Researcher: A methionine at the very tip of the chain marks the site on our target, a DUF488 domain-containing protein from a Candidatus Bathyarchaeota archaeon.

The target: MVKVYTIGYAEREISDFINILKKHNVTVLVDIRRFPKSKYPAFEKENLKSILKKNGLKYVFLGESLGGFVKGGYEKYMKTQKFRDGFKVLLDLIEKETVMLMCREKKAKYCHRRFIANLLEKLGVKVIHL

The starting antibody Fv, heavy and light: VH: EVQLVQSGAEVKKPGSSVKVSCKASGGSISKHRISWVRQAPGQGLEWMGVIIHIGDLINYAQKFQGRVTITADESTSTAYMELSSLRSEDTAVYYCARRERDSETGISKEYWGQGTLVTVSS VL: NFMLTQPHSVSESPGKTVTISCTRSSGSIIRFHVQWYQQRPGSAPTTVIYDNDKRASGVPDRFSGSIDSSSNSASLTISGLKTEDEADYYCQSLDVSNQVYVFGGGTKLTVL

Modeller: Numbering is sequential along each chain. All structures and binding effects here are computed, not measured, and may be mistaken.

Researcher: With heavy glycine 55 to glutamine, does the binder become less sticky toward the target?

Modeller: The start has no reliable pose, so the contacts of this CDR-H2 glycine are unknown. Yes, it is predicted to be less sticky. The pose stays uncertain and offers no explanation. The start remains the parent sequence, the best design so far.

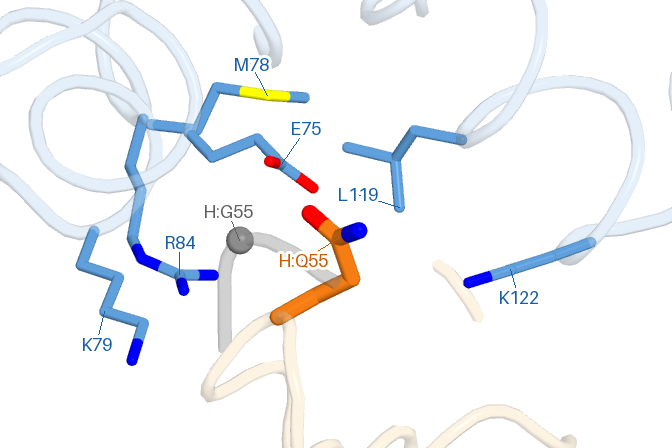
Heavy glycine 55 (gray) to glutamine (orange), with target residues including Met78 and Arg84 in blue. The close-ups each come from a single predicted structure, whose polar contacts are dashed; only those that persist from model to model count as bonds in the text.

Researcher: What verdict would you give heavy glycine 55 to tyrosine?

Modeller: Favourable; predicted binding goes up. A pose emerges, with heavy Tyr55 against target Met78 and Leu119 and its backbone hydrogen-bonded to target Arg84. Covering those greasy helical residues may help. This becomes the parent sequence.

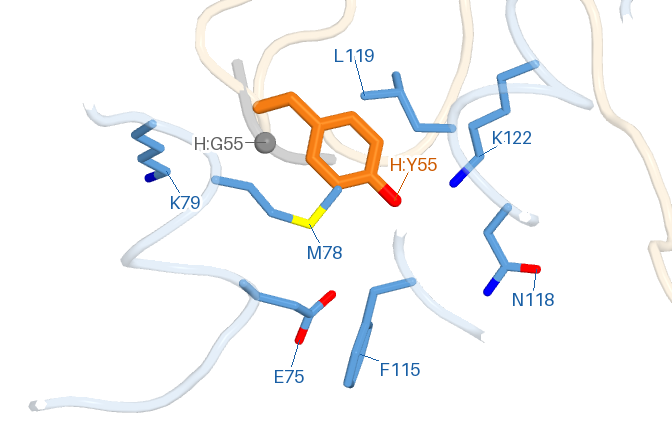
Heavy glycine 55 to tyrosine, with target Met78 and Leu119.

Researcher: Heavy tyrosine 55 to isoleucine replaces the ring on that patch. Is it a gain, a loss or neutral?

Modeller: A large predicted loss, with no dependable pose. Being hydrophobic is apparently not enough here, and tyrosine stays.

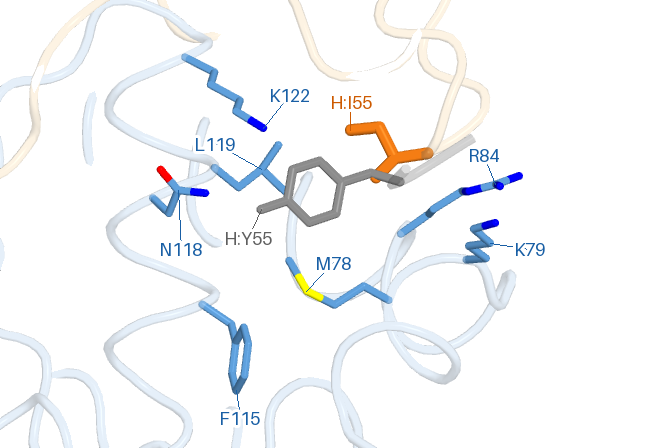
Heavy tyrosine 55 to isoleucine, with target Met78, Arg84 and Leu119.

Researcher: Does light arginine 31 to tryptophan reduce affinity?

Modeller: This CDR-L1 arginine rests on target Val2 and hydrogen-bonds to the target backbone at Ile94, Glu95 and Glu97. Yes, predicted affinity falls sharply, and the binder can no longer be placed reliably. Tryptophan probably cannot replace arginine's fan of hydrogen-bond donors, so arginine stays.

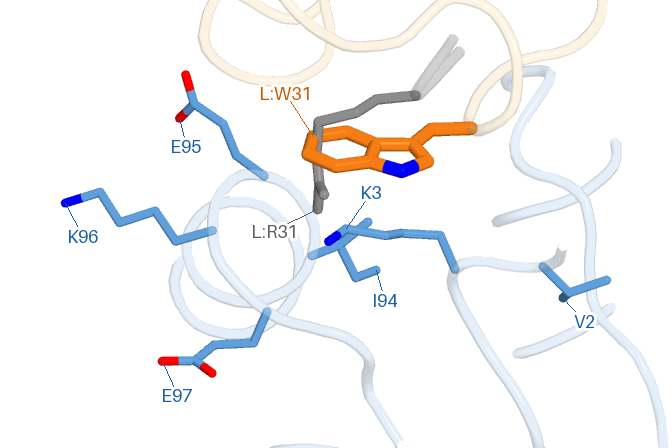
Light arginine 31 to tryptophan, with target Val2, Ile94, Glu95 and Glu97.

Researcher: Would light serine 97 to asparagine make the binder better?

Modeller: In CDR-L3, the serine hydrogen-bonds to target Asp92 and Glu95, and through its backbone to target Lys88. Probably not; the prediction looks far worse. No clear pose remains, perhaps because an amide cannot fit where the small hydroxyl meets the helix. The change is dropped.

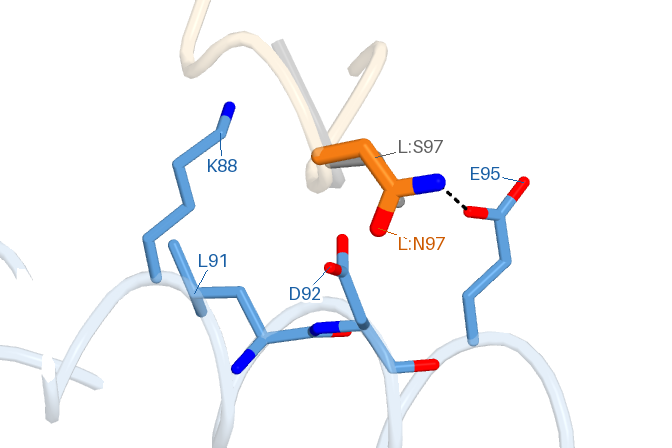
Light serine 97 to asparagine, with target Lys88, Asp92 and Glu95.

Researcher: Could you say whether light serine 97 to glutamine, facing those same partners, is favourable?

Modeller: No, it is predicted to be strongly unfavourable, again without a trustworthy pose. Extra reach does not rescue the amide, which suggests that compactness matters. Serine stays.

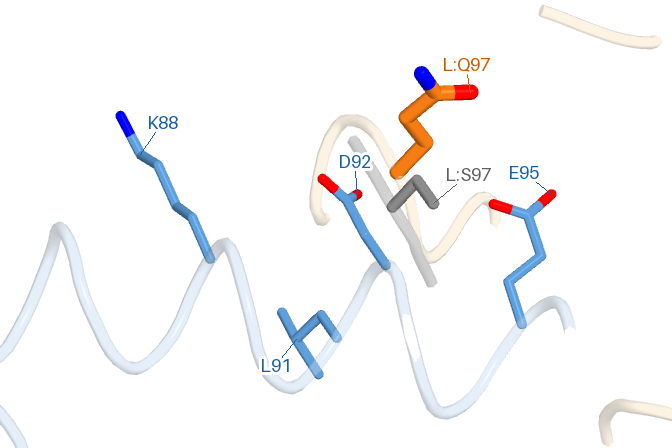
Light serine 97 to glutamine, with target Lys88, Asp92 and Glu95.

Researcher: With light leucine 94 to tyrosine, does the binder become less sticky?

Modeller: This CDR-L3 leucine lies against target Gly124. Yes, it is expected to be much less sticky. The pose becomes uncertain, though the ring may crowd that target loop. Leucine is kept.

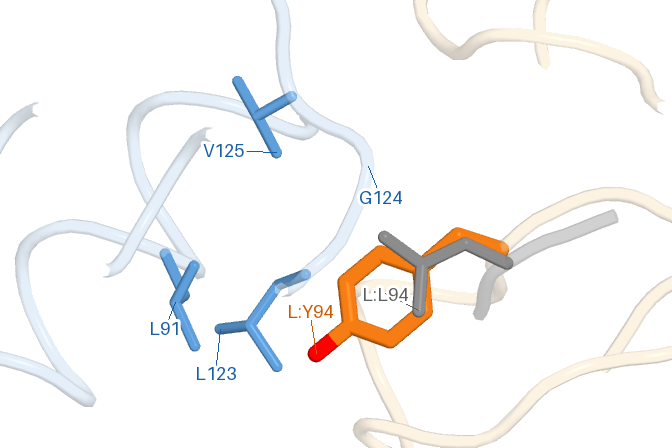
Light leucine 94 to tyrosine, with target Leu123, Gly124 and Val125.

Researcher: What is your verdict on light histidine 33 to proline?

Modeller: The histidine, in CDR-L1, touches target Met1 and Lys126. Very favourable; modelled binding goes up greatly. Proline keeps only the Met1 contact, while light Ile30 gains a backbone-to-backbone hydrogen bond with that methionine and light Asp51 settles against it. Proline's rigidity may shape the loop to receive the target's N-terminus. The change is carried forward.

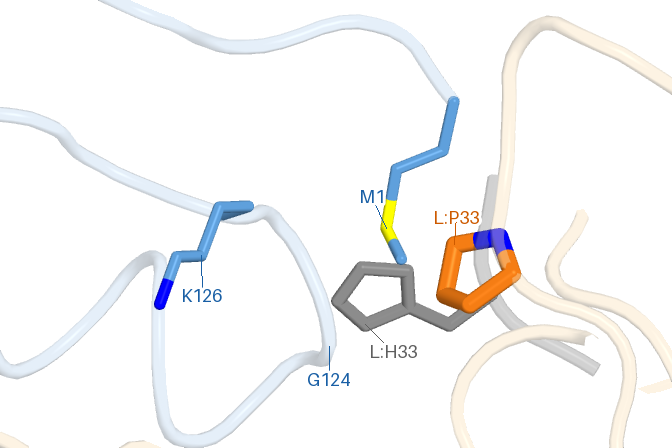
Light histidine 33 to proline, with target Met1 and Lys126.

Researcher: Label light tyrosine 101 to tryptophan as gain, loss or neutral.

Modeller: This CDR-L3 tyrosine hydrogen-bonds to the backbone of target Leu123. Neutral, by prediction. Tryptophan leans on that leucine instead, so packing may roughly repay the lost bond. The parent sequence keeps tyrosine.

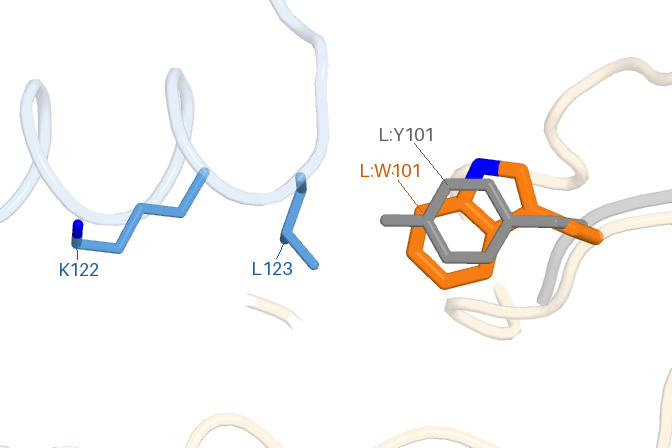
Light tyrosine 101 to tryptophan, with target Lys122 and Leu123.

Researcher: Does light arginine 31 to asparagine reduce affinity?

Modeller: Besides its earlier contacts, the arginine now touches target Lys96 and pairs backbones with target Val2. Yes, computed affinity drops. Asparagine touches only target Lys3. Despite new contacts elsewhere, light Phe32 leaves target Glu95, and light Pro33 and Asp51 leave target Met1. Asparagine seems too short to reach the backbone groups that arginine holds, so arginine remains.

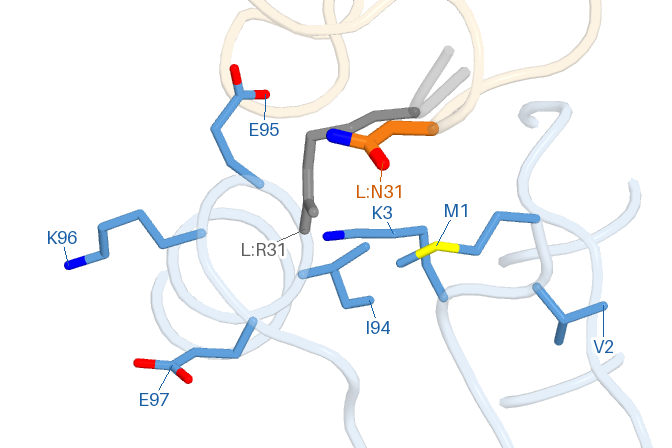
Light arginine 31 to asparagine, with target Val2, Lys3 and Glu95.

Researcher: Would light leucine 94 to phenylalanine improve the binder?

Modeller: The leucine now only grazes target Leu123, Gly124 and Val125. Probably not; predicted binding looks worse. Phenylalanine presses on target Leu123 and Val125, and light Val96 meets target Leu91. Those added contacts do not explain the decline, but both rings tried here fare poorly, and leucine stays.

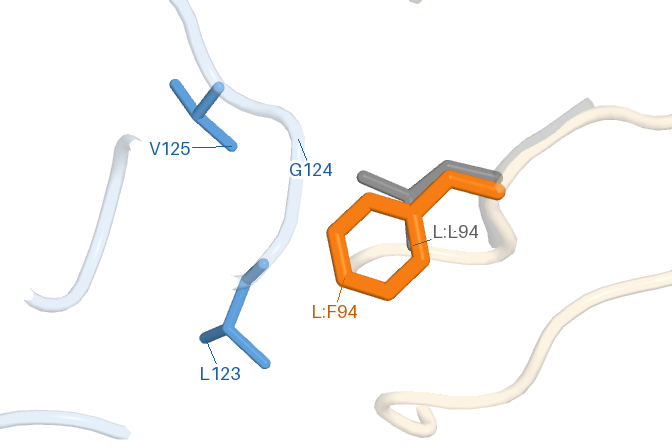
Light leucine 94 to phenylalanine, with target Leu123, Gly124 and Val125.

Researcher: Is light isoleucine 30 to glycine a favourable change?

Modeller: This CDR-L1 residue meets the target only through its backbone bond to Met1. Yes, it is predicted to be favourable. Glycine preserves the bond, and light Arg24 gains a salt bridge with target Glu95. Shedding an unused side chain may let the loop adjust. Glycine joins the parent sequence.

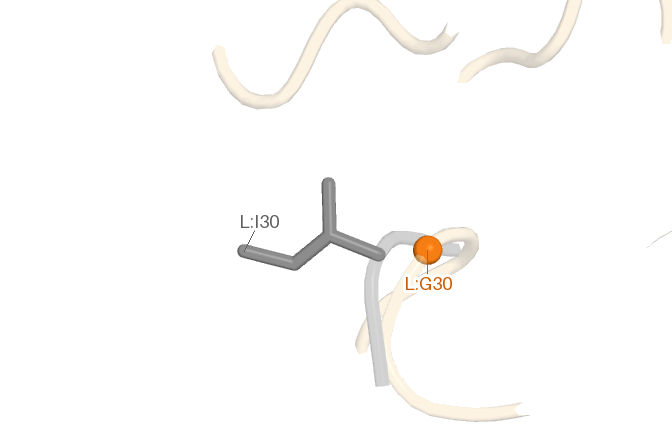
Light isoleucine 30 to glycine, with no target residue near enough to draw.

Researcher: With heavy arginine 101 to tyrosine, does the binder become less sticky?

Modeller: This CDR-H3 arginine forms a salt bridge with target Glu121 but sits near the positive target Lys126. No, it is predicted to become stickier. Tyrosine lies against Glu121, and heavy Arg99 gains hydrogen bonds to the target backbone at Glu121 and Lys122. Light Lys54 is no longer near target Lys126, although heavy Arg99 now is. The new bonds and perhaps reduced repulsion may outweigh the lost bridge. Tyrosine is carried forward.

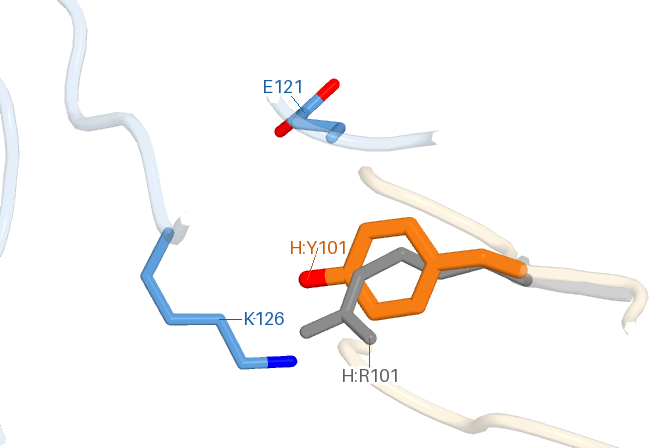
Heavy arginine 101 to tyrosine, with target Glu121 and Lys126.

Researcher: In this parent sequence, does light arginine 31 to tryptophan reduce affinity?

Modeller: The arginine still holds target Val2 and the stretch from Ile94 to Glu97. Yes, modelled affinity falls steeply. Tryptophan touches only target Lys3, as asparagine does, which again points to the lost hydrogen bonds. Arginine is retained.

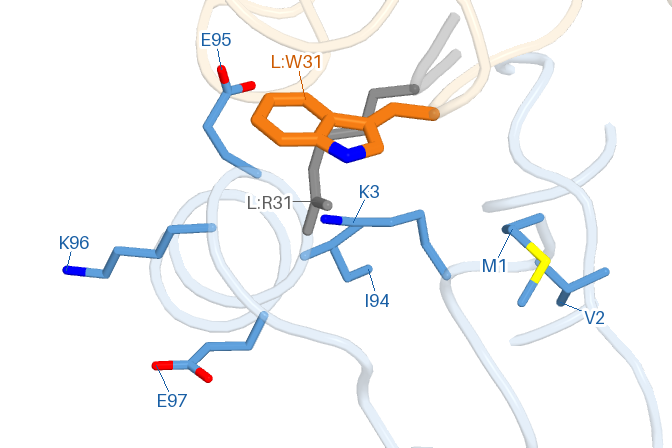
Light arginine 31 to tryptophan, with target Val2, Lys3 and Glu97.

Researcher: What verdict would you give heavy tyrosine 55 to valine?

Modeller: The tyrosine now covers target Met78, Leu119 and Lys122. Neutral; predicted binding is about flat. Valine keeps the first two contacts and bonds through its backbone to target Arg84, while heavy Ile52 reaches target Leu123. The ring seems dispensable in this background, though the contacts do not explain why the similar isoleucine fares so badly in the earlier one. Tyrosine stays.

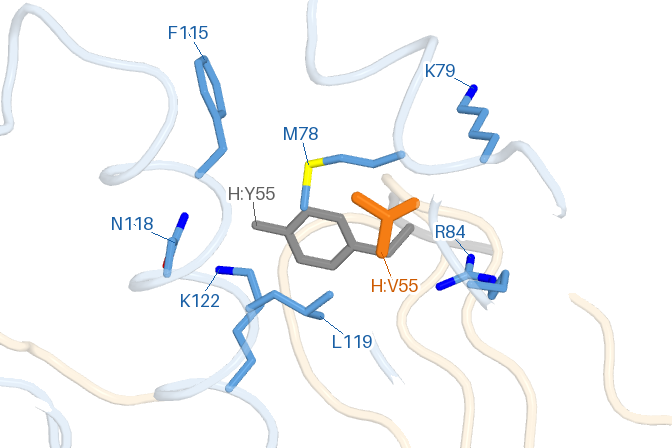
Heavy tyrosine 55 to valine, with target Met78, Arg84 and Leu119.

Researcher: Which design is best overall?

Modeller: The one with heavy Tyr55 and Tyr101 and light Gly30 and Pro33. It is predicted to bind far better than the start, with a confidently modelled interface.

Its sequence: VH: EVQLVQSGAEVKKPGSSVKVSCKASGGSISKHRISWVRQAPGQGLEWMGVIIHIYDLINYAQKFQGRVTITADESTSTAYMELSSLRSEDTAVYYCARREYDSETGISKEYWGQGTLVTVSS VL: NFMLTQPHSVSESPGKTVTISCTRSSGSIGRFPVQWYQQRPGSAPTTVIYDNDKRASGVPDRFSGSIDSSSNSASLTISGLKTEDEADYYCQSLDVSNQVYVFGGGTKLTVL

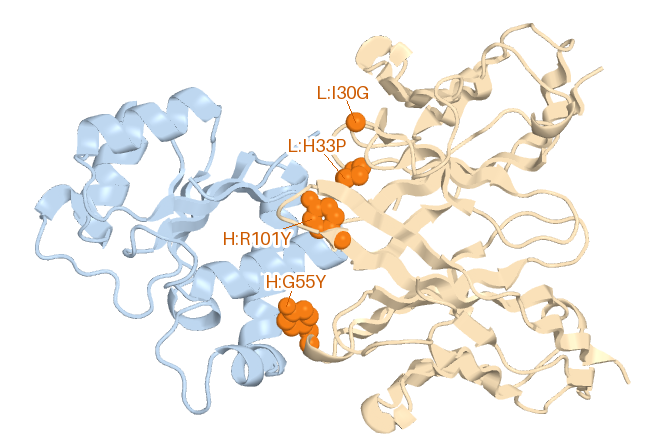
The final complex, with the target pale blue, the binder pale orange and side chains that differ from the start as orange spheres.

Researcher: What does this target want from a binder?

Modeller: The predictions favour hydrogen bonds to its exposed backbone, especially from the long, donor-rich light Arg31. Around that arginine, they prefer glycine at light 30 and proline at light 33, beside target Met1. Light 97 suits a small hydroxyl facing target Asp92.

Heavy 55 does best covering target Met78 and Leu119, with tyrosine or, in the final background, valine. Heavy 101 prefers neutral tyrosine to arginine near target Glu121 and Lys126, while light 101 accepts tyrosine or tryptophan.

The predictions argue against replacing light Arg31, amides at light 97, aromatic rings at light 94, and glutamine or isoleucine at heavy 55.